The target was UPF0225 protein AUJ55_09995.

Target sequence: MNDIAPPAPLCPCGSGLALADCCKPYLSGARDAPTARALMRSRYTAYVLLDESYLLKSWHSTTRPKTLGLQEDRRIEWLGLTVEGWEDGEPESERGVVTFTARFKVGDKREQIREASRFLREEGAWRYLDGTMLPPTTASKEAKTGRNDPCPCGSGKKFKRCCGG

Starting minibinder sequence: QSKEELKEIIREAFPGIDEQNLERIYRAAYENGITTERQLRRLLRRLKRRLKKHGGSPEKAAFGQGFLQFMYYVHLIILKMKEEAQ

Folding the sequences together gives this model.
Amino acid sequence: MNDIAPPAPLCPCGSGLALADCCKPYLSGARDAPTARALMRSRYTAYVLLDESYLLKSWHSTTRPKTLGLQEDRRIEWLGLTVEGWEDGEPESERGVVTFTARFKVGDKREQIREASRFLREEGAWRYLDGTMLPPTTASKEAKTGRNDPCPCGSGKKFKRCCGG
Amino acid sequence: QSKEELKEIIREAFPGIDEQNLERIYRAAYENGITTERQLRRLLRRLKRRLKKHGGSPEKAAFGQGFLQFMYYVHLIILKMKEEAQ
């Protein structure tokens, strides 16, 4: 059956792996995320897939909202996740911090949120606790490419006809 | 309306709000055409209502609880207000 099967979809978290081999086992409950950064990637993927129950389940009980309302408002298009770094959050750790930028589009406007997120163990599993907003990186903030400049993606096209178009 | 006048309205709505969060609300609103006191107060009332509906509080928003989710709400409300203005 696989000789004509469509390619497996890539994970929205940007790991480069197929969804089935990256976040899906965590989203489905087949496995717990082994690190804070794996949990963070799975939570981003849950936002992309509008999986509210996973987001609530993976939230620390002391900070968990009652609901999120994700299914009611489907107007944000997620554009990507960049994991920038982390502190602790390994399989043997009790706490972790993961710094990331999430990008999204609302209408015709591109937006991004940069956050240092804290994670704690609760009942043996990693849980999202809370986060602190960070200013954009210099590269993100100063990645203002002129319309006629070569596109920073390396395509060889002008920015306005590539990533800026 | 000046930037400082609008930012002061945000502080009134969310006492104790972290200044970085305040700046992000201001920028999201202003860059999307929410530039008057009336418009901004409408945004902030809707934001508070949504936070309460989902079990949050304005005070917790000031301390960055689920900041990605918080800004998600901000942008959704702005989008809805823009559609209503059409």
């Amino acid at each position: 059956m696989n000789d004509i099967a469509p390619p497996a979809p890539l994970c929205p978290c940007g790991s480069g792996l197929a969804l089935a081999d990256c976040c899906k086992p965590y989203l489905s409950g087949a496995r717990d995320a082994p690190t804070a950064r794996a949990l963070m990637r799975s939570r981003y993927t849950a936002y992309v897939l509008l999986d509210e129950s996973y987001l609530l389940k993976s939230w620390h009980s002391t900070t968990r909202p009652k609901t999120l309302g994700l299914q009611e408002d489907r107007r944000i298009e997620w554009l990507g996740l960049t994991v920038e770094g982390w502190e602790d959050g390994e399989p043997e750790s009790e706490r972790g911090v993961v710094t990331f930028t999430a990008r999204f589009k609302v209408g015709d406007k591109r937006e991004q949120i940069r956050e240092a997120s804290r994670f704690l163990r609760e009942e043996g599993a990693w849980r999202y606790l809370d986060g602190t907003m960070l200013p954009p990186t210099t590269a993100s903030k100063e990645a203002k490419t002129g319309r006629n400049d070569p596109c920073p993606c390396g395509s060889g096209k002008k920015f306005k006809r590539c990533c800026g178009g | 309306q000046s930037k400082e006048e609008l930012k002061e309205i945000i502080r009134e709505a969310f006492p104790g709000i972290d200044e970085q969060n305040l700046e992000r609300i201001y920028r999201a609103a202003y860059e999307n055409g929410i530039t008057t006191e009336r418009q901004l107060r409408r945004l902030l009332r809707r934001l508070k209502r949504r936070l309460k509906k989902h079990g949050g509080s304005p005070e917790k928003a000031a301390f960055g609880q689920g900041f990605l989710q918080f800004m998600y709400y901000v942008h959704l409300i702005i989008l809805k207000m823009k559609e209503e203005a059409q």

All structures and outcomes below were computed, not measured, with each effect judged at the predicted interface.

## Mutant 1

Swapping binder Arg50 to His and Gly64 to Lys was predicted to leave binding about the same, so the starting design remained the baseline. Position 50 only grazed the target with either side chain. In the binder's loop, Gly64 had made a backbone hydrogen bond with target Gly131, whereas Lys64 rested against target Thr63. New contacts from binder Gln65 and Phe67 may have offset the lost bond.

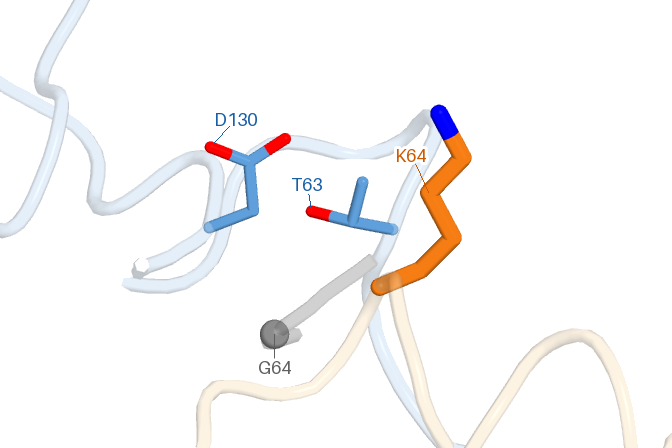
Gly64 to Lys near target Thr63 and Asp130, with the old binder overlaid on the new pose, the old residue gray, the new one orange and target residues blue. Only one of the repeated predictions is pictured each time, with dashes for its possible hydrogen bonds; the text goes by what most predictions agree on, which may be fewer bonds.

## Mutant 2

Together, binder Leu68 to Lys and Glu83 to Tyr, both in helix 5, were predicted to diminish binding sharply and were dropped. Leu68 had nestled against target Tyr47, Trp78 and Ile113, and Glu83 had formed a salt bridge with target Arg75. The mutant could not be placed reliably on the target. A charge in a hydrophobic pocket and a lost ion pair were both plausible causes.

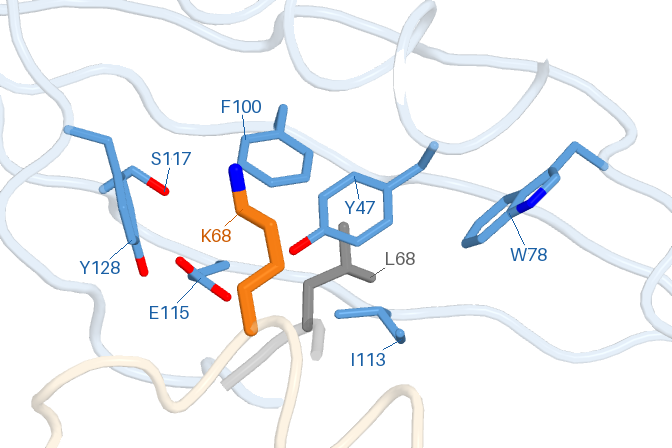
Leu68 to Lys, with target Tyr47, Trp78 and Ile113.

## Mutant 3

Binder Lys53 to Asn in helix 3 and Gln69 to Tyr in helix 5 diminished predicted binding, and neither was kept. Lys53 had paired with target Glu72, while Gln69 had hydrogen-bonded to target Tyr47 and touched target Leu68. The mutant's placement was too uncertain to show whether the missing charge, the bulkier ring or both were responsible.

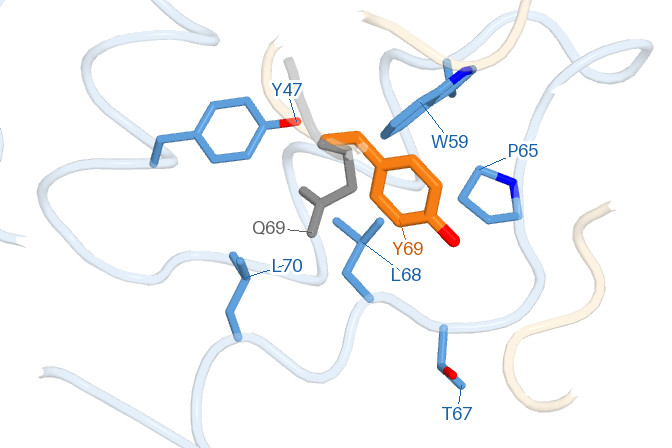
Gln69 to Tyr, with target Tyr47, Trp59 and Leu68.

## Mutant 4

The swap of binder Phe67 to Pro was predicted to boost binding greatly, and this mutant became the baseline. At the start of helix 5, Phe67 had lain against target Ile113 and Met133. Proline kept the Met133 contact and also met target Glu115, Gly131 and Thr132. Binder Gln20, Gln65 and Met71 gained contacts with target Pro135, Pro65 and Met133, respectively, although binder Gly64 lost its backbone hydrogen bond. Proline restricts the backbone and often suits a helix's first turn, so its compact ring may have steadied this segment and let its neighbors settle closer.

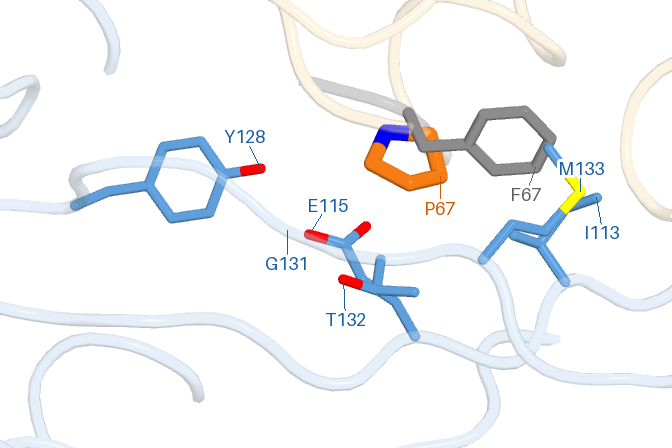
Phe67 to Pro, with target Ile113, Glu115, Gly131, Thr132 and Met133.

## Mutant 5

Shortening binder Gln20 to Asn in helix 2 made little difference to predicted binding, and the baseline stood. Both amides hydrogen-bonded to the backbone of target Met133. Only glutamine reached target Pro135, suggesting that this contact contributed little.

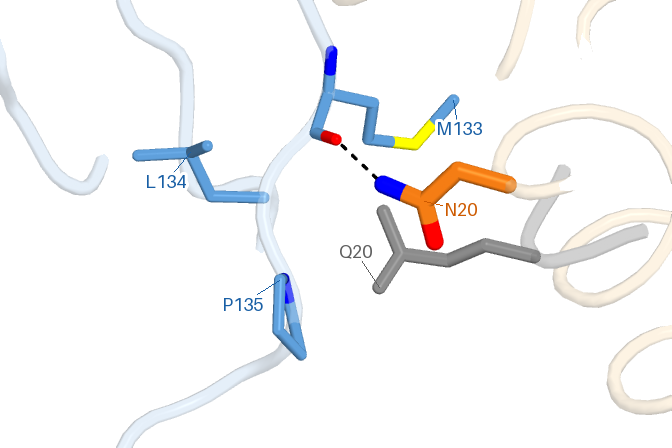
Gln20 to Asn, with target Met133, Leu134 and Pro135.

## Mutant 6

Changing binder Tyr72 to Leu in helix 5 was predicted to boost binding and was carried forward. Tyrosine had contacted target Leu70, Ile76 and Trp78. Leucine gave up the first of these but reached target Tyr47 and Phe104, and binder Leu76 gained a contact with target Ile76. A smaller, nonpolar side chain probably fitted this aromatic-lined pocket better than a rigid ring bearing a hydroxyl.

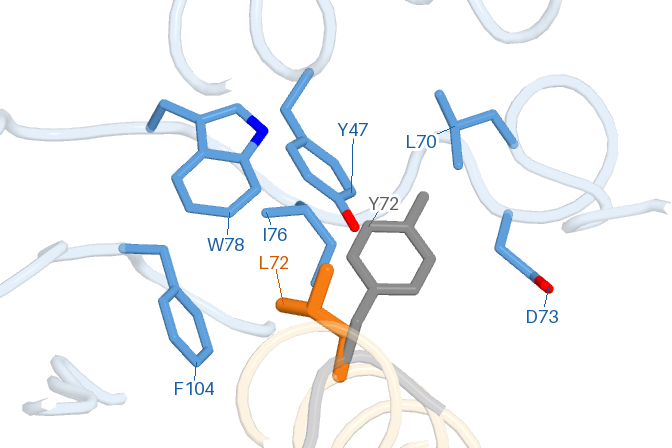
Tyr72 to Leu, with target Tyr47, Leu70, Ile76, Trp78 and Phe104.

## Mutant 7

With binder Gln69 to Leu, predicted binding held level, so glutamine stayed. Leucine lost the hydrogen bond to target Tyr47, remained against target Leu68 and added target Trp59 and Leu70. Hydrophobic packing, along with new contacts elsewhere, apparently compensated for the polar bond.

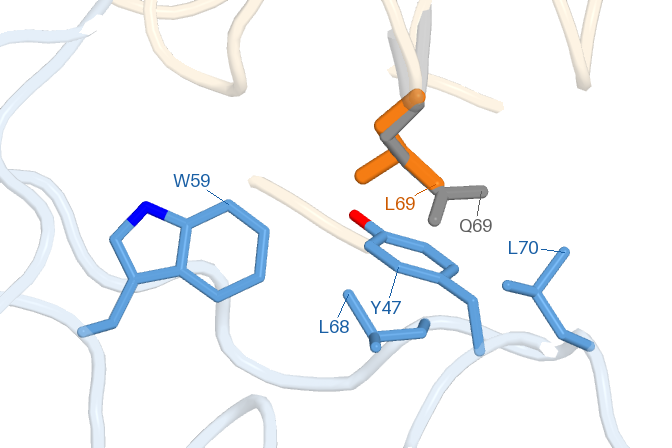
Gln69 to Leu, with target Tyr47, Trp59, Leu68 and Leu70.

## Mutant 8

Binder His54 to Thr, in helix 3, was predicted neither to boost nor to diminish binding appreciably and was not adopted. Threonine preserved the backbone hydrogen bond with target Lys66 and still touched target Thr67, but lost histidine's hydrogen bonds to that residue and its contact with target Leu68. A new bond from binder Arg50 to the backbone of target Gly69 may have made up the difference.

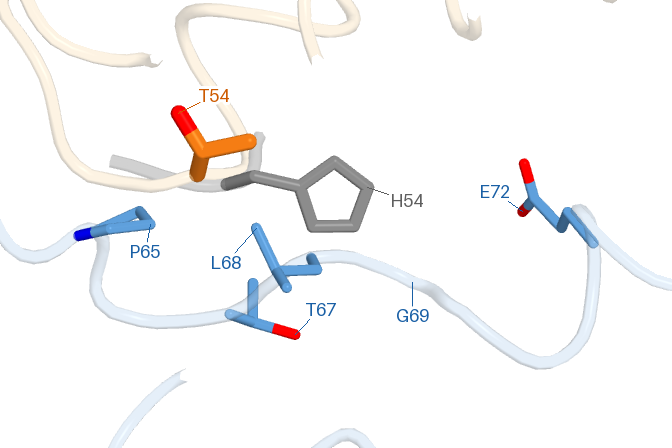
His54 to Thr, with target Thr67, Leu68 and Gly69.

## Mutant 9

Swapping binder Leu76 to Arg in helix 5 left predicted binding essentially unchanged, and the baseline was retained. Leucine had leaned on target Asp73, Arg75 and Ile76. Arginine formed salt bridges with target Glu72 and Asp73 and hydrogen-bonded to the nearby target backbone. However, binder Lys53 lost its own bridge to target Glu72, and binder His54 and Tyr73 lost bonds to that backbone, so arginine seemed mostly to replace existing interactions.

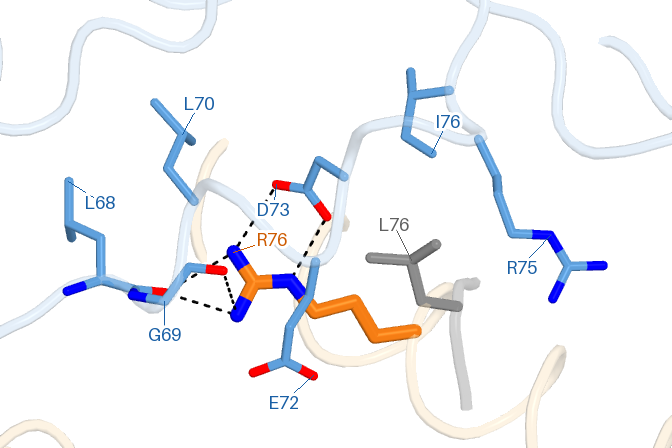
Leu76 to Arg, with target Glu72, Asp73, Arg75 and Ile76.

## Mutant 10

Binder Asn21 to Ile in helix 2, combined with Phe63 to Lys in helix 4, was predicted to boost binding, and both swaps entered the baseline. Asn21 had only brushed target Met133, whereas isoleucine packed against it. Phe63 had touched the same methionine, but lysine found no lasting partner on the target. Binder Gly64 also regained its backbone bond with target Gly131. Covering the nonpolar methionine from helix 2 may have let the binder's loop sit better, although neither swap could be credited alone.

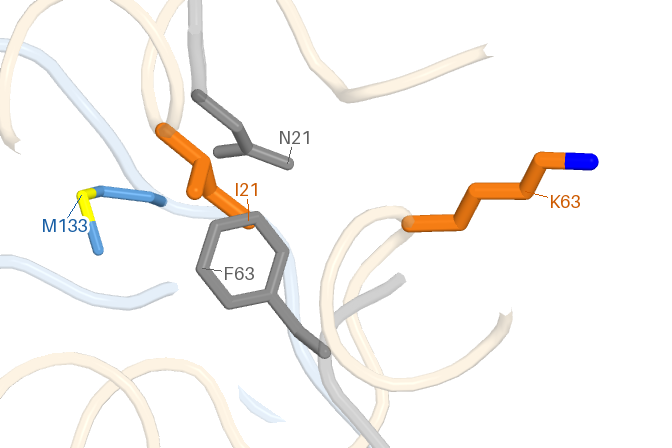
Asn21 to Ile and Phe63 to Lys, with target Met133.

## Mutant 11

Binder Leu72 to Met had no clear effect on predicted binding, and leucine was kept. Methionine met the same target pocket of Tyr47, Ile76, Trp78 and Phe104 and extended to target Asp73. Either medium-sized nonpolar side chain appeared to fill the site adequately.

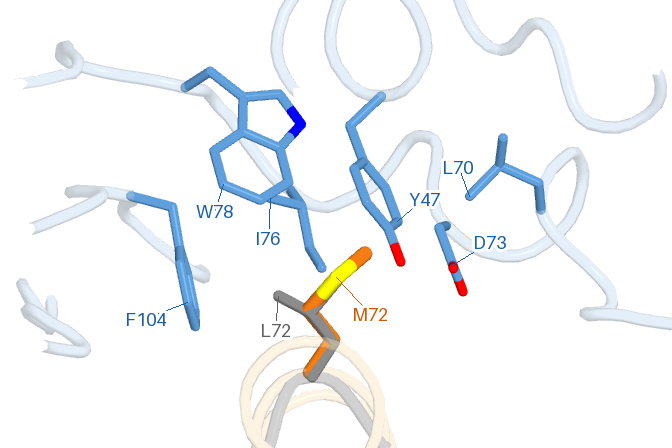
Leu72 to Met, with target Tyr47, Asp73, Ile76, Trp78 and Phe104.

## Mutant 12

After the swap of binder Leu68 to Met, binding was predicted to roughly match the baseline, which stayed in place. Methionine retained leucine's contacts with target Tyr47, Trp78 and Ile113 and its backbone hydrogen bond to target Glu115. It also reached target Phe100, a gain perhaps balanced by binder Met71 parting from target Met133.

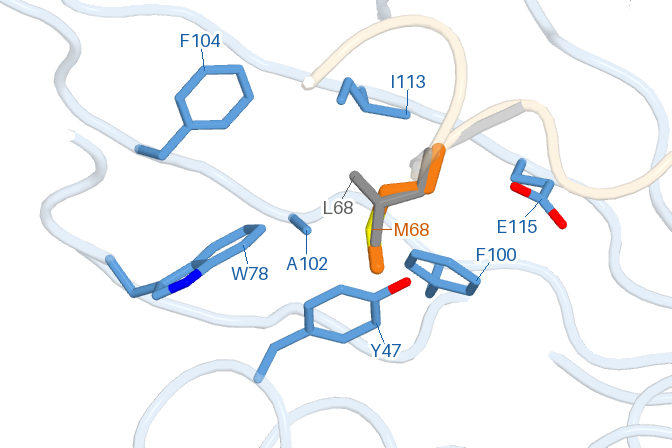
Leu68 to Met, with target Tyr47, Trp78, Phe100 and Ile113.

## Mutant 13

Enlarging binder Ile21 to Phe was predicted to be about neutral for binding and was not carried forward. Both side chains lay against target Met133, and the ring found no additional partner. Elsewhere, binder Asn32 gained a hydrogen bond to target Lys109 while binder Arg24 lost its bond to the backbone of target Gln112, possibly an even trade.

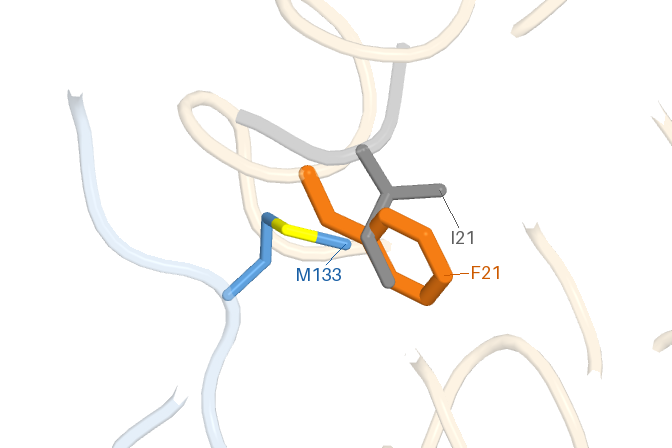
Ile21 to Phe, with target Met133.

## Mutant 14

Binder Leu76 to Ser scarcely altered predicted binding, so leucine remained. Serine exchanged packing against target Asp73, Arg75 and Ile76 for a hydrogen bond to that aspartate. Taken with the arginine mutant, this suggested a tolerant position where polar and nonpolar contacts served similarly.

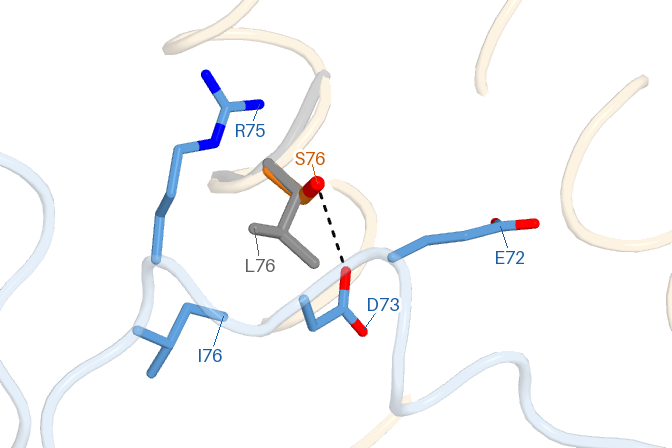
Leu76 to Ser, with target Asp73, Arg75 and Ile76.

## Mutant 15

For binder Leu68 to Phe, predicted binding was comparable to the baseline, and the swap was set aside. The ring kept leucine's contacts and added target Phe100 and Ala102, while binder Arg24 lost its bond to target Gln112. The pocket seemed to have room for a larger hydrophobic group without rewarding it.

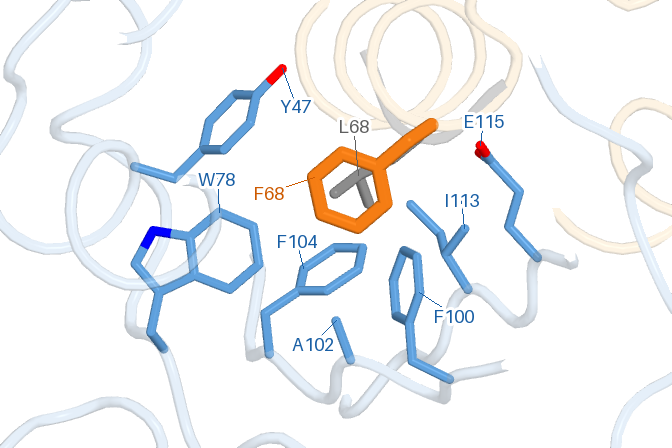
Leu68 to Phe, with target Tyr47, Trp78, Phe100, Ala102 and Ile113.

## Overall design and target preferences

The best design carried Asn21 to Ile, Phe63 to Lys, Phe67 to Pro and Tyr72 to Leu, which together were predicted to boost binding greatly over the start. Its interface was modelled with confidence.

Final sequence: QSKEELKEIIREAFPGIDEQILERIYRAAYENGITTERQLRRLLRRLKRRLKKHGGSPEKAAKGQGPLQFMLYVHLIILKMKEEAQ

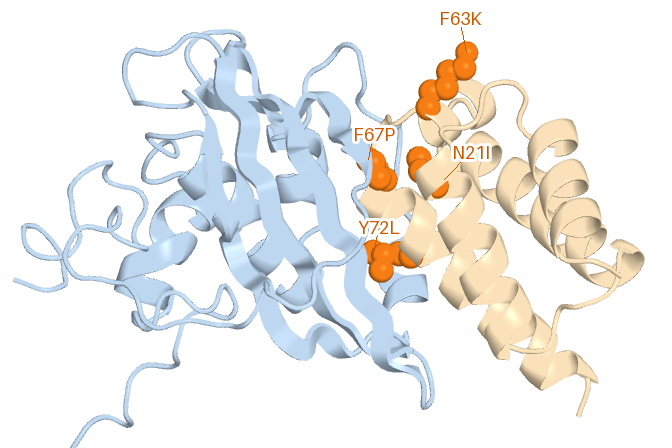
The final complex, with the target pale blue, the binder pale orange and side chains that differ from the start as orange spheres.

The predictions favored an interface centered on binder helix 5, with proline at position 67 beside target Gly131 and Met133, and hydrophobic side chains at 68 and 72 against target Tyr47 and Trp78. Leu, Met or Phe served at binder position 68, and Leu or Met at 72. Near target Met133, they favored Ile or Phe at binder position 21, tested only alongside Lys63.

Binder positions 20, 54 and 76 tolerated the alternatives tried, and 69 accepted Gln or Leu, so extra contacts alone did not ensure a predicted gain. The predictions disfavored Phe at 67 and Tyr at 72. They also argued against placing Lys at 68 while removing the salt bridge from binder Glu83, or Tyr at 69 while removing the one from binder Lys53, although the cause within each pair remained unresolved.